The target was an HTH cro/C1-type domain-containing protein from Carnobacteriaceae, possibly a single domain of it.

Target sequence: MCELANMRKAIGYTQTDMAKEFGISLQAYYRKEKGYTPFTDSEKVIFKNLVIKVFPSATIDSIFFAENAKKYKEV

Starting nanobody, numbered sequentially along the chain: QVQLVESGGGLVQAGGSLRLSCAASGYTSSIRNIGWFRQAPGKEREGVAAMVLDGSATLYADSVKGRFTISRDKGKNTVYLQMDSLKPEDTATYYCAANLYSSRGRFYNQWGQGTQVTVSS

Folding the sequences together gives this model.
Amino acid sequence: MCELANMRKAIGYTQTDMAKEFGISLQAYYRKEKGYTPFTDSEKVIFKNLVIKVFPSATIDSIFFAENAKKYKEV
Amino acid sequence: QVQLVESGGGLVQAGGSLRLSCAASGYTSSIRNIGWFRQAPGKEREGVAAMVLDGSATLYADSVKGRFTISRDKGKNTVYLQMDSLKPEDTATYYCAANLYSSRGRFYNQWGQGTQVTVSS
């Protein structure tokens, strides 16, 4: 959801930059980030590997499945 | 070219607060993001907080959520990190860094010299 877009922006990547990293079109990336189509497992790994260069403790769980986990941990 | 200067570091007791400043000068219209990073001796540098200067996004490392707040002066090229409830493990050199529009959106590539924060137990 918008948490993924916030992470992308925070590490300094545009949607075009991410599309290049994924090897897909900008429109295809846009649809994934908006939640219309899913990220593949390899795309999640690529995304995580970019995020950890800025936030080394990030995991696929904290990036892609964090809404439920963050809800319980942020208390 | 953009220059970044951190200030506000110092020695503080656990539970205390500090406010760091990152003053940007030069071609500051090229700045997309400002982030705060920290590095303790023998550890990897890590992102602490980041903001897009247009206000569209902020992000915090999990270790500092609820304790640190990144903010910006309206109309100034200064970004702040308010650090509350400080812990000894927050001890590090703190850097501000910028991502520029001209860098095609990749990684932070403009860095300040750093300011030391030491939290005593």

All structures and binding changes described here were computed by a prediction model rather than measured.

The first mutant combined p.Arg104Gln, p.Arg106Tyr and p.Tyr108Glu in the binder's CDR3 loop. Arg104 had grazed the target's Asp17, Arg106 had grazed its Gly12 and Tyr13, and Tyr108 had hydrogen-bonded to its Ala10 backbone. The predicted verdict on binding was unfavorable, and the starting nanobody remained the best design so far. The model could not place the mutant reliably. Trading an aromatic ring for a charge at position 108 may have hurt, but no substitution was tested alone.

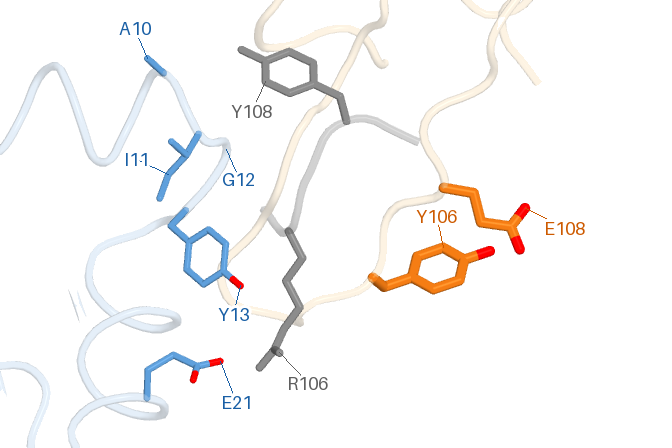
Substitutions p.Tyr108Glu and p.Arg106Tyr near the target's Ala10, Gly12 and Tyr13, with old side chains gray, new ones orange and target residues blue. Here and below, any dashes link polar atoms that lie close in one sampled model; the discussion ignores those that don't recur across predictions.

Next came p.Gly105Arg, at a CDR3 glycine that had brushed the target's Gly12, Tyr13 and Asp17. Given this substitution, the binder was expected to bind no differently, and it was not kept. Arg105 found no steady partner, although neighboring Arg106 now rested against the target's Asp17. The loop apparently had room for a long side chain but little use for it.

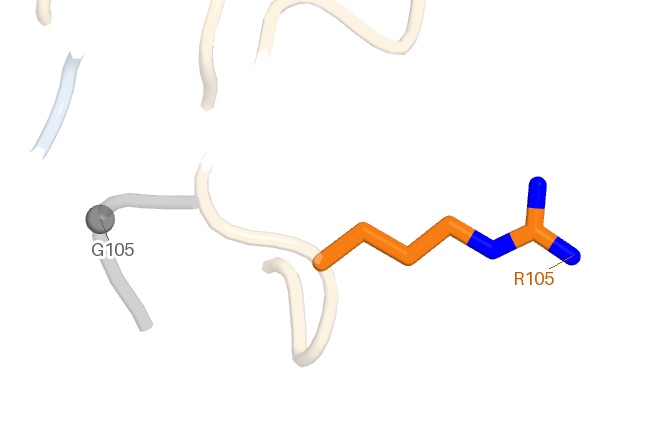
Substitution p.Gly105Arg, with no target residue close enough to draw.

Another mutant joined p.Asn33Asp in CDR1 to p.Gly105Asn and p.Arg106Gln. Asn33 had hydrogen-bonded to the backbone of the target's helical Lys9, while the two CDR3 residues had made only glancing contacts. It was predicted to underperform the best design so far, and no dependable complex emerged. Aspartate lacks asparagine's hydrogen-bond donor, a plausible but unisolated cause.

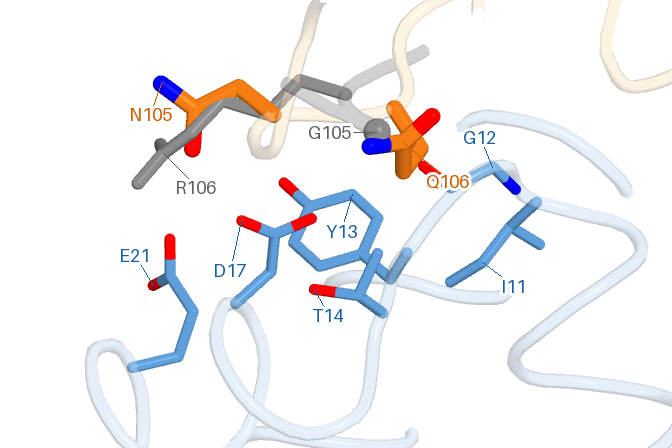
Substitutions p.Gly105Asn and p.Arg106Gln near the target's Gly12, Tyr13 and Asp17.

The pair p.Val52Thr and p.Arg106Lys changed a CDR2 valine that lay against the target's Lys9 and the arginine that skimmed its Gly12 and Tyr13. With both applied, predicted binding was maintained, and neither was adopted. Thr52 still met Lys9, and Lys106 just reached Gly12. Preserving shape at one position and charge at the other seemingly changed little.

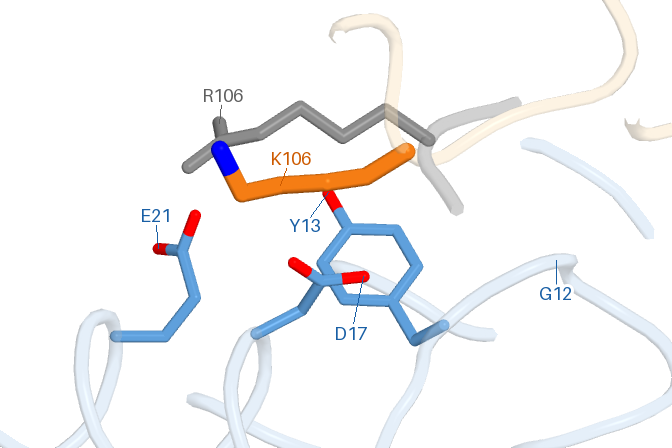
Substitution p.Arg106Lys near the target's Gly12, Tyr13 and Asp17.

Then p.Arg32Ser was paired with p.Arg106Lys. Arg32, in CDR1, had hydrogen-bonded to the backbone of the target's Gly12, a loop residue that Arg106 also grazed. The computed verdict was neutral, so the starting design stayed. Neither new residue held a steady contact, suggesting that the Arg32 bond was dispensable.

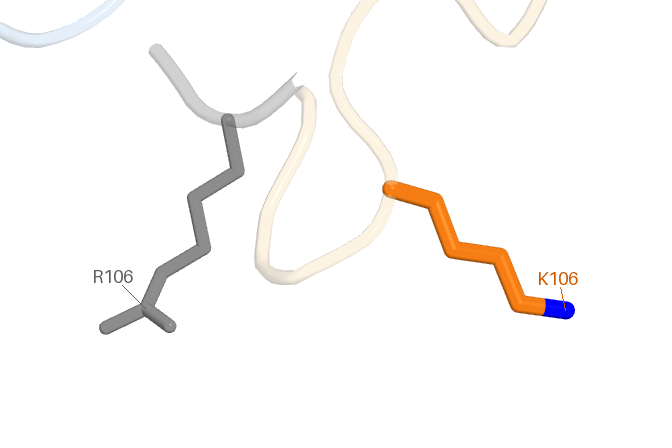
Substitution p.Arg106Lys, with no target residue within drawing range.

On its own, p.Asn33His replaced the binder's link to the backbone of the target's Lys9. Given histidine, the binder was predicted to bind worse, and the substitution was dropped. Its placement on the target became uncertain. Histidine can donate a hydrogen bond, but its ring probably could not reproduce the geometry of the small amide.

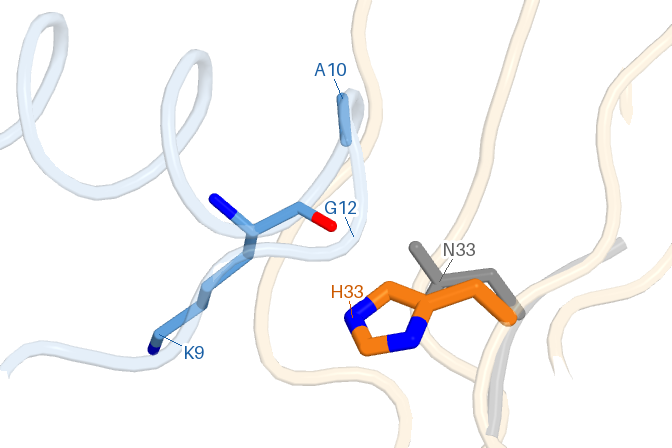
Substitution p.Asn33His beside the target's Lys9, Ala10 and Gly12.

The substitution p.Arg106Glu reversed the charge of the residue skirting the target's Gly12 and Tyr13. This mutant was predicted to match the best design so far and was set aside. Glu106 had no lasting contact, so the position probably contributed little in the starting design.

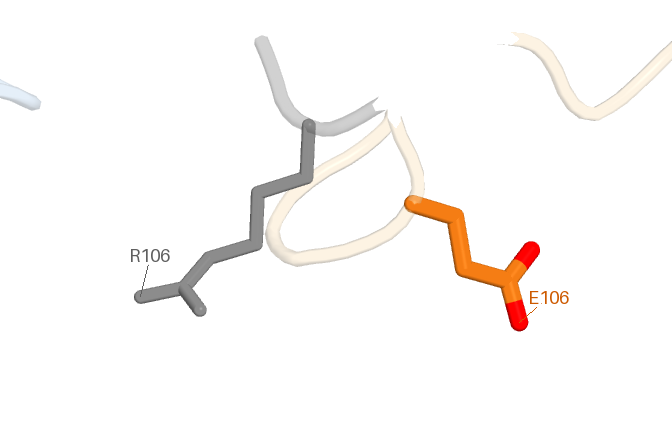
Substitution p.Arg106Glu, with no target residue near enough to show.

Together, p.Asn33Trp and p.Tyr108Ile replaced the residues that hydrogen-bonded to the target's backbone at Lys9 and Ala10, respectively. With these applied, predicted binding was reduced, and both were discarded. The model settled on no clear arrangement. Tryptophan may have crowded the helix, and isoleucine has no hydroxyl to offer, so either could have been responsible.

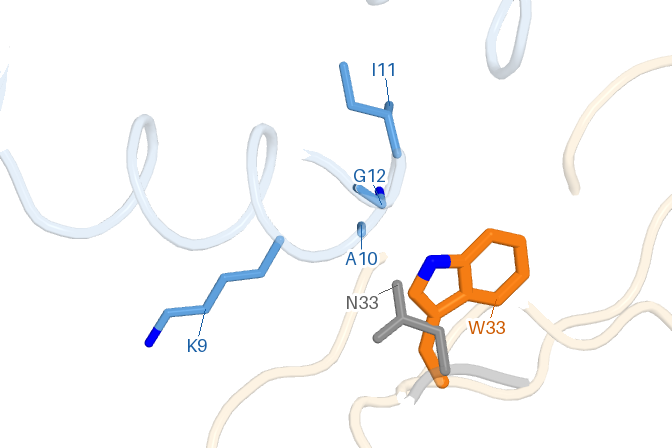
Substitution p.Asn33Trp beside the target's Lys9, Ala10, Ile11 and Gly12.

A CDR3 mutant combined p.Asn99Met, p.Arg106Lys and p.Tyr108Phe. Asn99 and Arg106 had only brushed the target around Gly12, while Tyr108 had bonded to its Ala10 backbone. The predicted verdict was strongly favorable, making this the best design so far. Met99 packed against the target's Gly12, Lys106 lay on its Tyr13 and formed a salt bridge with its Asp17, and Phe108 met its Val54. Elsewhere, the binder's Arg32 settled against Gly12 and its Thr58 gained a backbone hydrogen bond to the target's Asn6, while its Phe107 left the target's Tyr13 and Lys53. Better nonpolar packing plausibly helped, since methionine can mold against an exposed glycine and phenylalanine suits valine, but no single substitution could be credited.

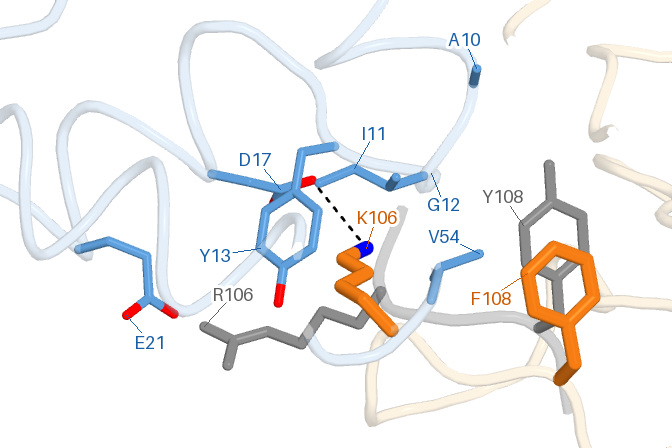
Substitutions p.Arg106Lys and p.Tyr108Phe with the target's Ala10, Tyr13, Asp17 and Val54.

On this background, p.Asn33Phe replaced an asparagine that now hydrogen-bonded to the target's backbone at both Lys9 and Ala10. Given phenylalanine, the binder was expected to bind far worse, so Asn33 stayed. No convincing complex was modelled. The ring cannot make those bonds and probably left the backbone groups without partners.

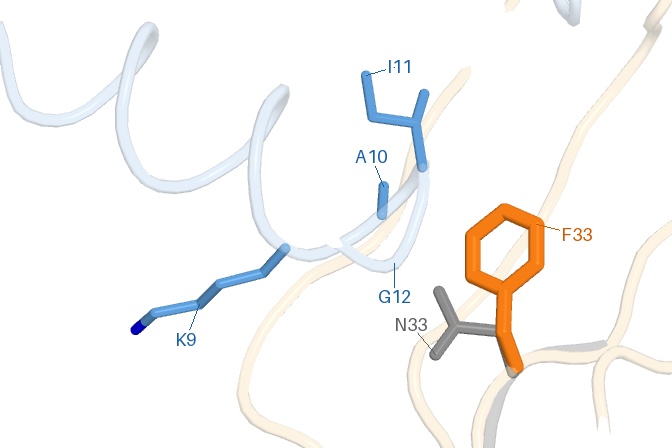
Substitution p.Asn33Phe beside the target's Lys9, Ala10 and Gly12.

The set p.Asn33Gln, p.Val52Leu and p.Leu59Phe enlarged three binder residues. Asn33 had bonded to the target's Lys9 and Ala10, Val52 had leaned on Lys9, and Leu59, in CDR2, had nestled against the target's Met7, Ala10 and Phe55. The mutant was predicted to fall far short of the best design so far and was rejected. It could not be positioned with confidence, perhaps because the added bulk overfilled a close fit.

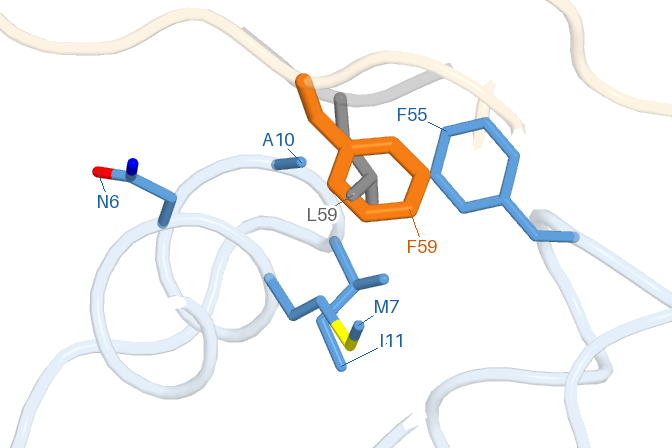
Substitution p.Leu59Phe near the target's Met7, Ala10 and Phe55.

In another combination, p.Asn33Gln accompanied p.Ala57Val and p.Phe108Ile. Besides the Asn33 backbone bonds, this involved the contacts of CDR2's Ala57 with the target's Asn6 and Lys9, and of Phe108 with its Val54. With all three applied, predicted binding was sharply reduced, and none was retained. The complex was poorly defined. Glutamine's extra carbon may have misplaced the amide, though either branched replacement could also have fitted badly.

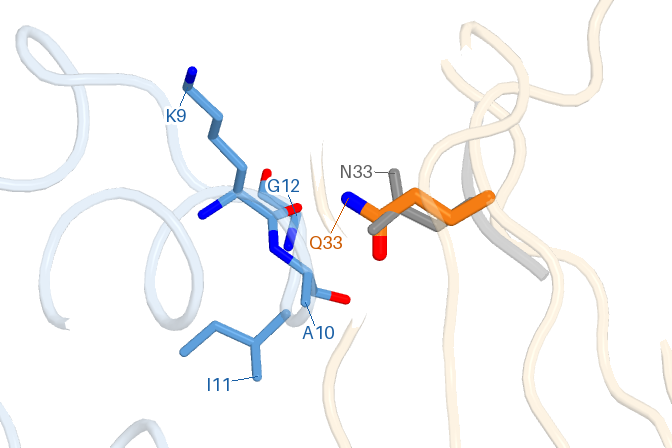
Substitution p.Asn33Gln beside the target's Lys9, Ala10 and Gly12.

Next were p.Arg32Lys, p.Val52Ile and p.Lys106Leu. On the target, Arg32 had bonded to and lain against Gly12, Val52 had contacted Lys9, and Lys106 had engaged Tyr13 and Asp17. The computed verdict was strongly unfavorable, and the mutant was abandoned. No trustworthy placement was found. Leucine could not keep the salt bridge and isoleucine may have crowded Lys9, but these effects were not separated.

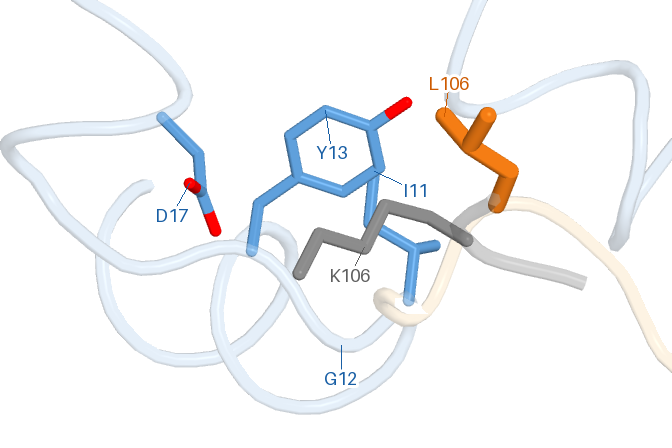
Substitution p.Lys106Leu near the target's Gly12, Tyr13 and Asp17.

Then p.Val52Thr was tried alone, where valine had rested on the target's Lys9. Given threonine, the binder was predicted to bind better, and this became the best design so far. Thr52 kept the same contact, so the contacts did not explain the gain. A hydroxyl on a side chain of similar shape may suit the partly polar surroundings of a lysine. The substitution had been neutral alongside p.Arg106Lys in the starting design, so its benefit seemed to depend on context.

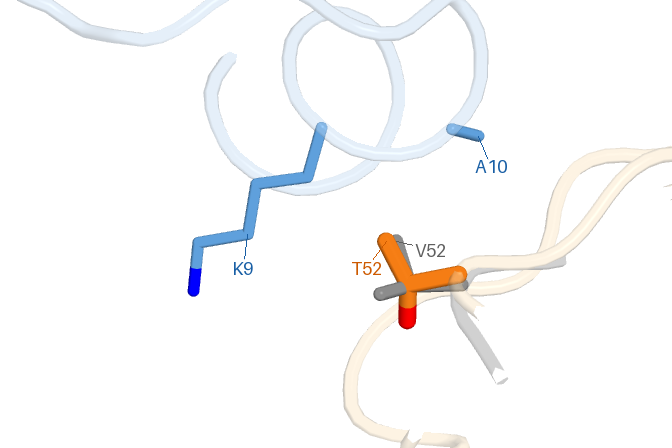
Substitution p.Val52Thr beside the target's Lys9 and Ala10.

The substitution p.Asn109Asp added a negative charge at a CDR3 position with no steady target contact. The mutant was predicted to perform about as well as the best design so far and was not adopted. Asp109 also stayed clear of the target, which probably explained the tolerance.

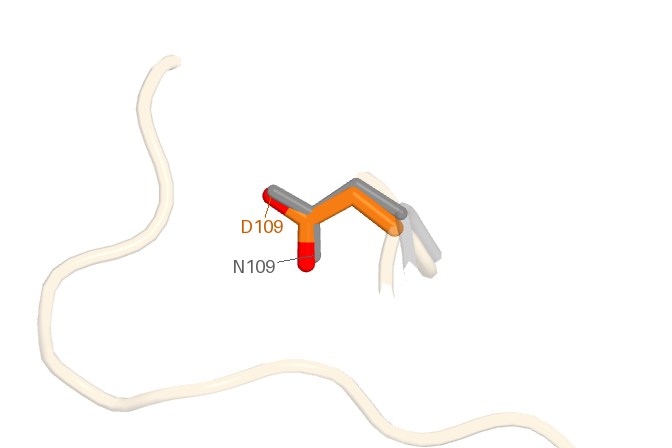
Substitution p.Asn109Asp, with no target residue close enough to draw.

A further mutant carried p.Ser56Trp, p.Leu59His and p.Phe108Gly. Ser56, in CDR2, had grazed the target's Asn6 and Lys9, Leu59 had fitted against its Met7, Ala10 and Phe55, and Phe108 had covered its Val54. With these applied, predicted binding was greatly reduced, and all were dropped. The model found no secure fit. Weakening two hydrophobic contacts at once was a likely cause, though the bulky tryptophan could also have interfered.

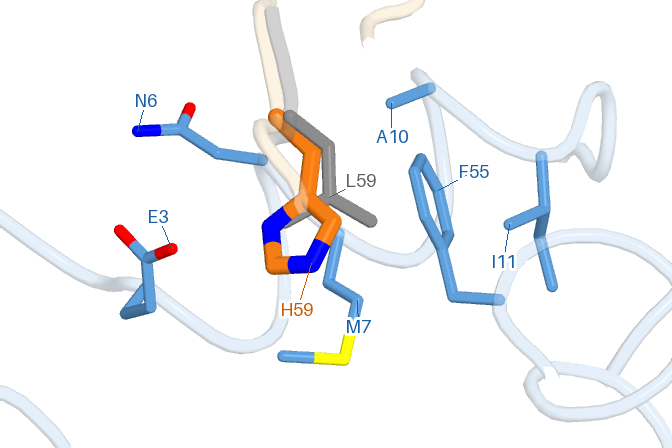
Substitution p.Leu59His near the target's Met7, Ala10 and Phe55.

The set p.Arg32Ile, p.Thr52Ala and p.Phe108Thr altered residues that had met the target's Gly12 backbone, Lys9 and Val54, respectively. The predicted verdict was heavily unfavorable, leaving the best design so far unchanged. The binder's position was unresolved. Smaller side chains at 52 and 108 may have left gaps, although the share of each substitution was unknown.

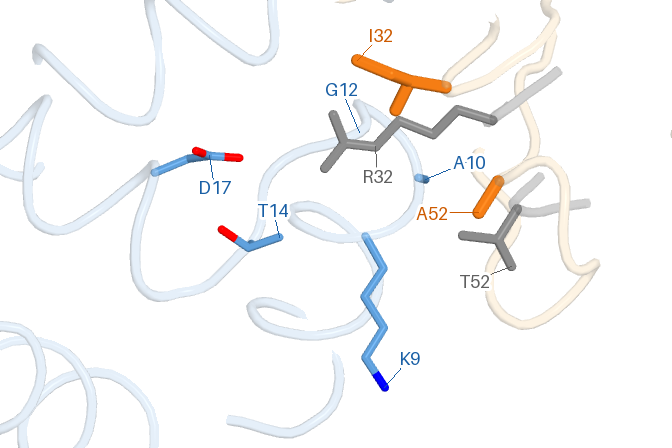
Substitutions p.Arg32Ile and p.Thr52Ala near the target's Lys9, Ala10 and Gly12.

Within CDR3, p.Met99Leu was combined with p.Ser103Asn and p.Phe107Leu. Met99 had pressed on the target's Gly12, whereas Ser103 and Phe107 had no regular partners. Given these substitutions, the binder was expected to bind much as before, and they were not carried forward. Leu99 preserved the Gly12 contact, the other two stayed free, and the binder's Glu44 gained a contact with the target's Pro56. Leucine apparently served position 99 about as well as methionine.

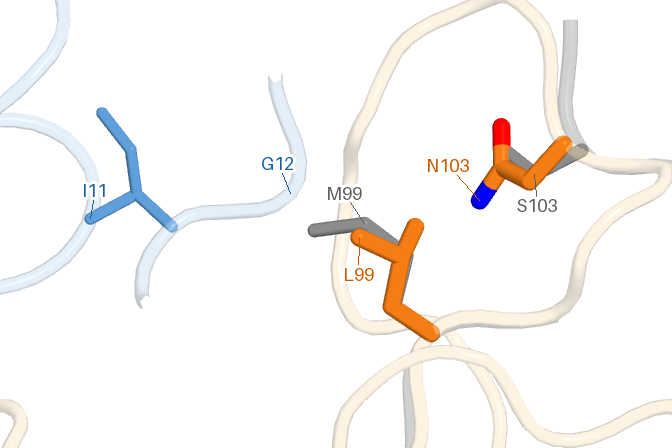
Substitutions p.Met99Leu and p.Ser103Asn with the target's Ile11 and Gly12.

The pair p.Arg32Ser and p.Asn109Asp changed the arginine bonded to the target's Gly12 backbone and an asparagine with no stable contact. This mutant was predicted to outperform the best design so far and replaced it. Neither new residue touched the target steadily, so the contacts did not account for the improvement. Because p.Asn109Asp alone had been neutral, Ser32 probably mattered, by itself or together with Asp109. It had brought no gain when paired with p.Arg106Lys in the starting design, again suggesting a dependence on context.

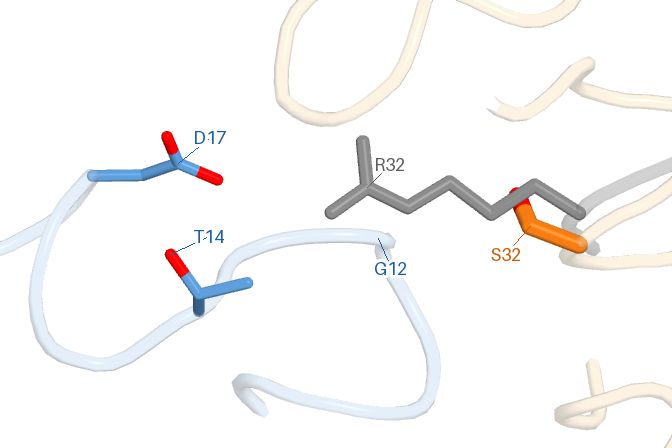
Substitution p.Arg32Ser near the target's Gly12, Thr14 and Asp17.

That mutant was the best overall, with a confidently modelled interface and far better predicted binding than the start. It carried p.Arg32Ser, p.Val52Thr, p.Asn99Met, p.Arg106Lys, p.Tyr108Phe and p.Asn109Asp.

Final sequence: QVQLVESGGGLVQAGGSLRLSCAASGYTSSISNIGWFRQAPGKEREGVAAMTLDGSATLYADSVKGRFTISRDKGKNTVYLQMDSLKPEDTATYYCAAMLYSSRGKFFDQWGQGTQVTVSS

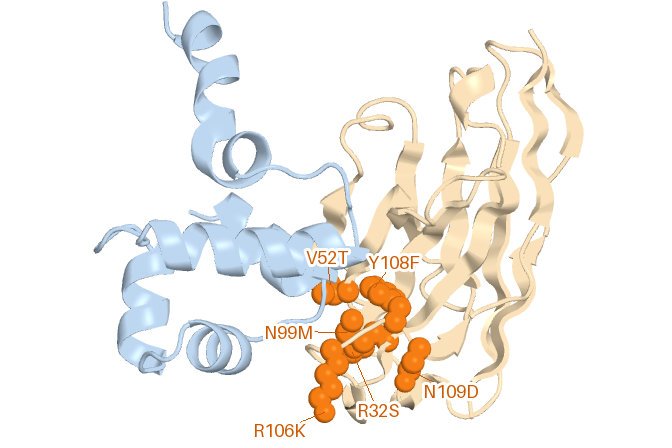
The whole final complex, with the target pale blue, the binder pale orange and side chains that differ from the start shown as orange spheres.

Along the target's helix from Asn6 to Ala10, the predictions favored a close fit with hydrogen bonds to the backbone. The binder's Asn33 was the clearest requirement: every mutant that replaced it fared worse, including two that changed nothing else. Compact Thr52 and Ala57 lay against the same helix, and the Thr58 backbone bonded to the target's Asn6.

Elsewhere, the predictions favored nonpolar side chains: Leu59 against the target's Met7, Ala10 and Phe55, methionine or leucine at 99 against its Gly12, and Phe108 against its Val54. The binder's Ala50 and Ala61 also covered the target's Phe55. In the framework, Phe37 and the Gly47 backbone held the target's Val54, and Glu46 met its Pro56, though none of these five positions was varied.

Charged contacts seemed less important, since neither the Arg32 hydrogen bond nor the Lys106 salt bridge featured in the final interface. The predictions argued most firmly against replacing Asn33. More tentatively, because those substitutions came in groups, they argued against adding bulk at 52, 57 or 59, making 59 polar, or giving up the aromatic ring at 108.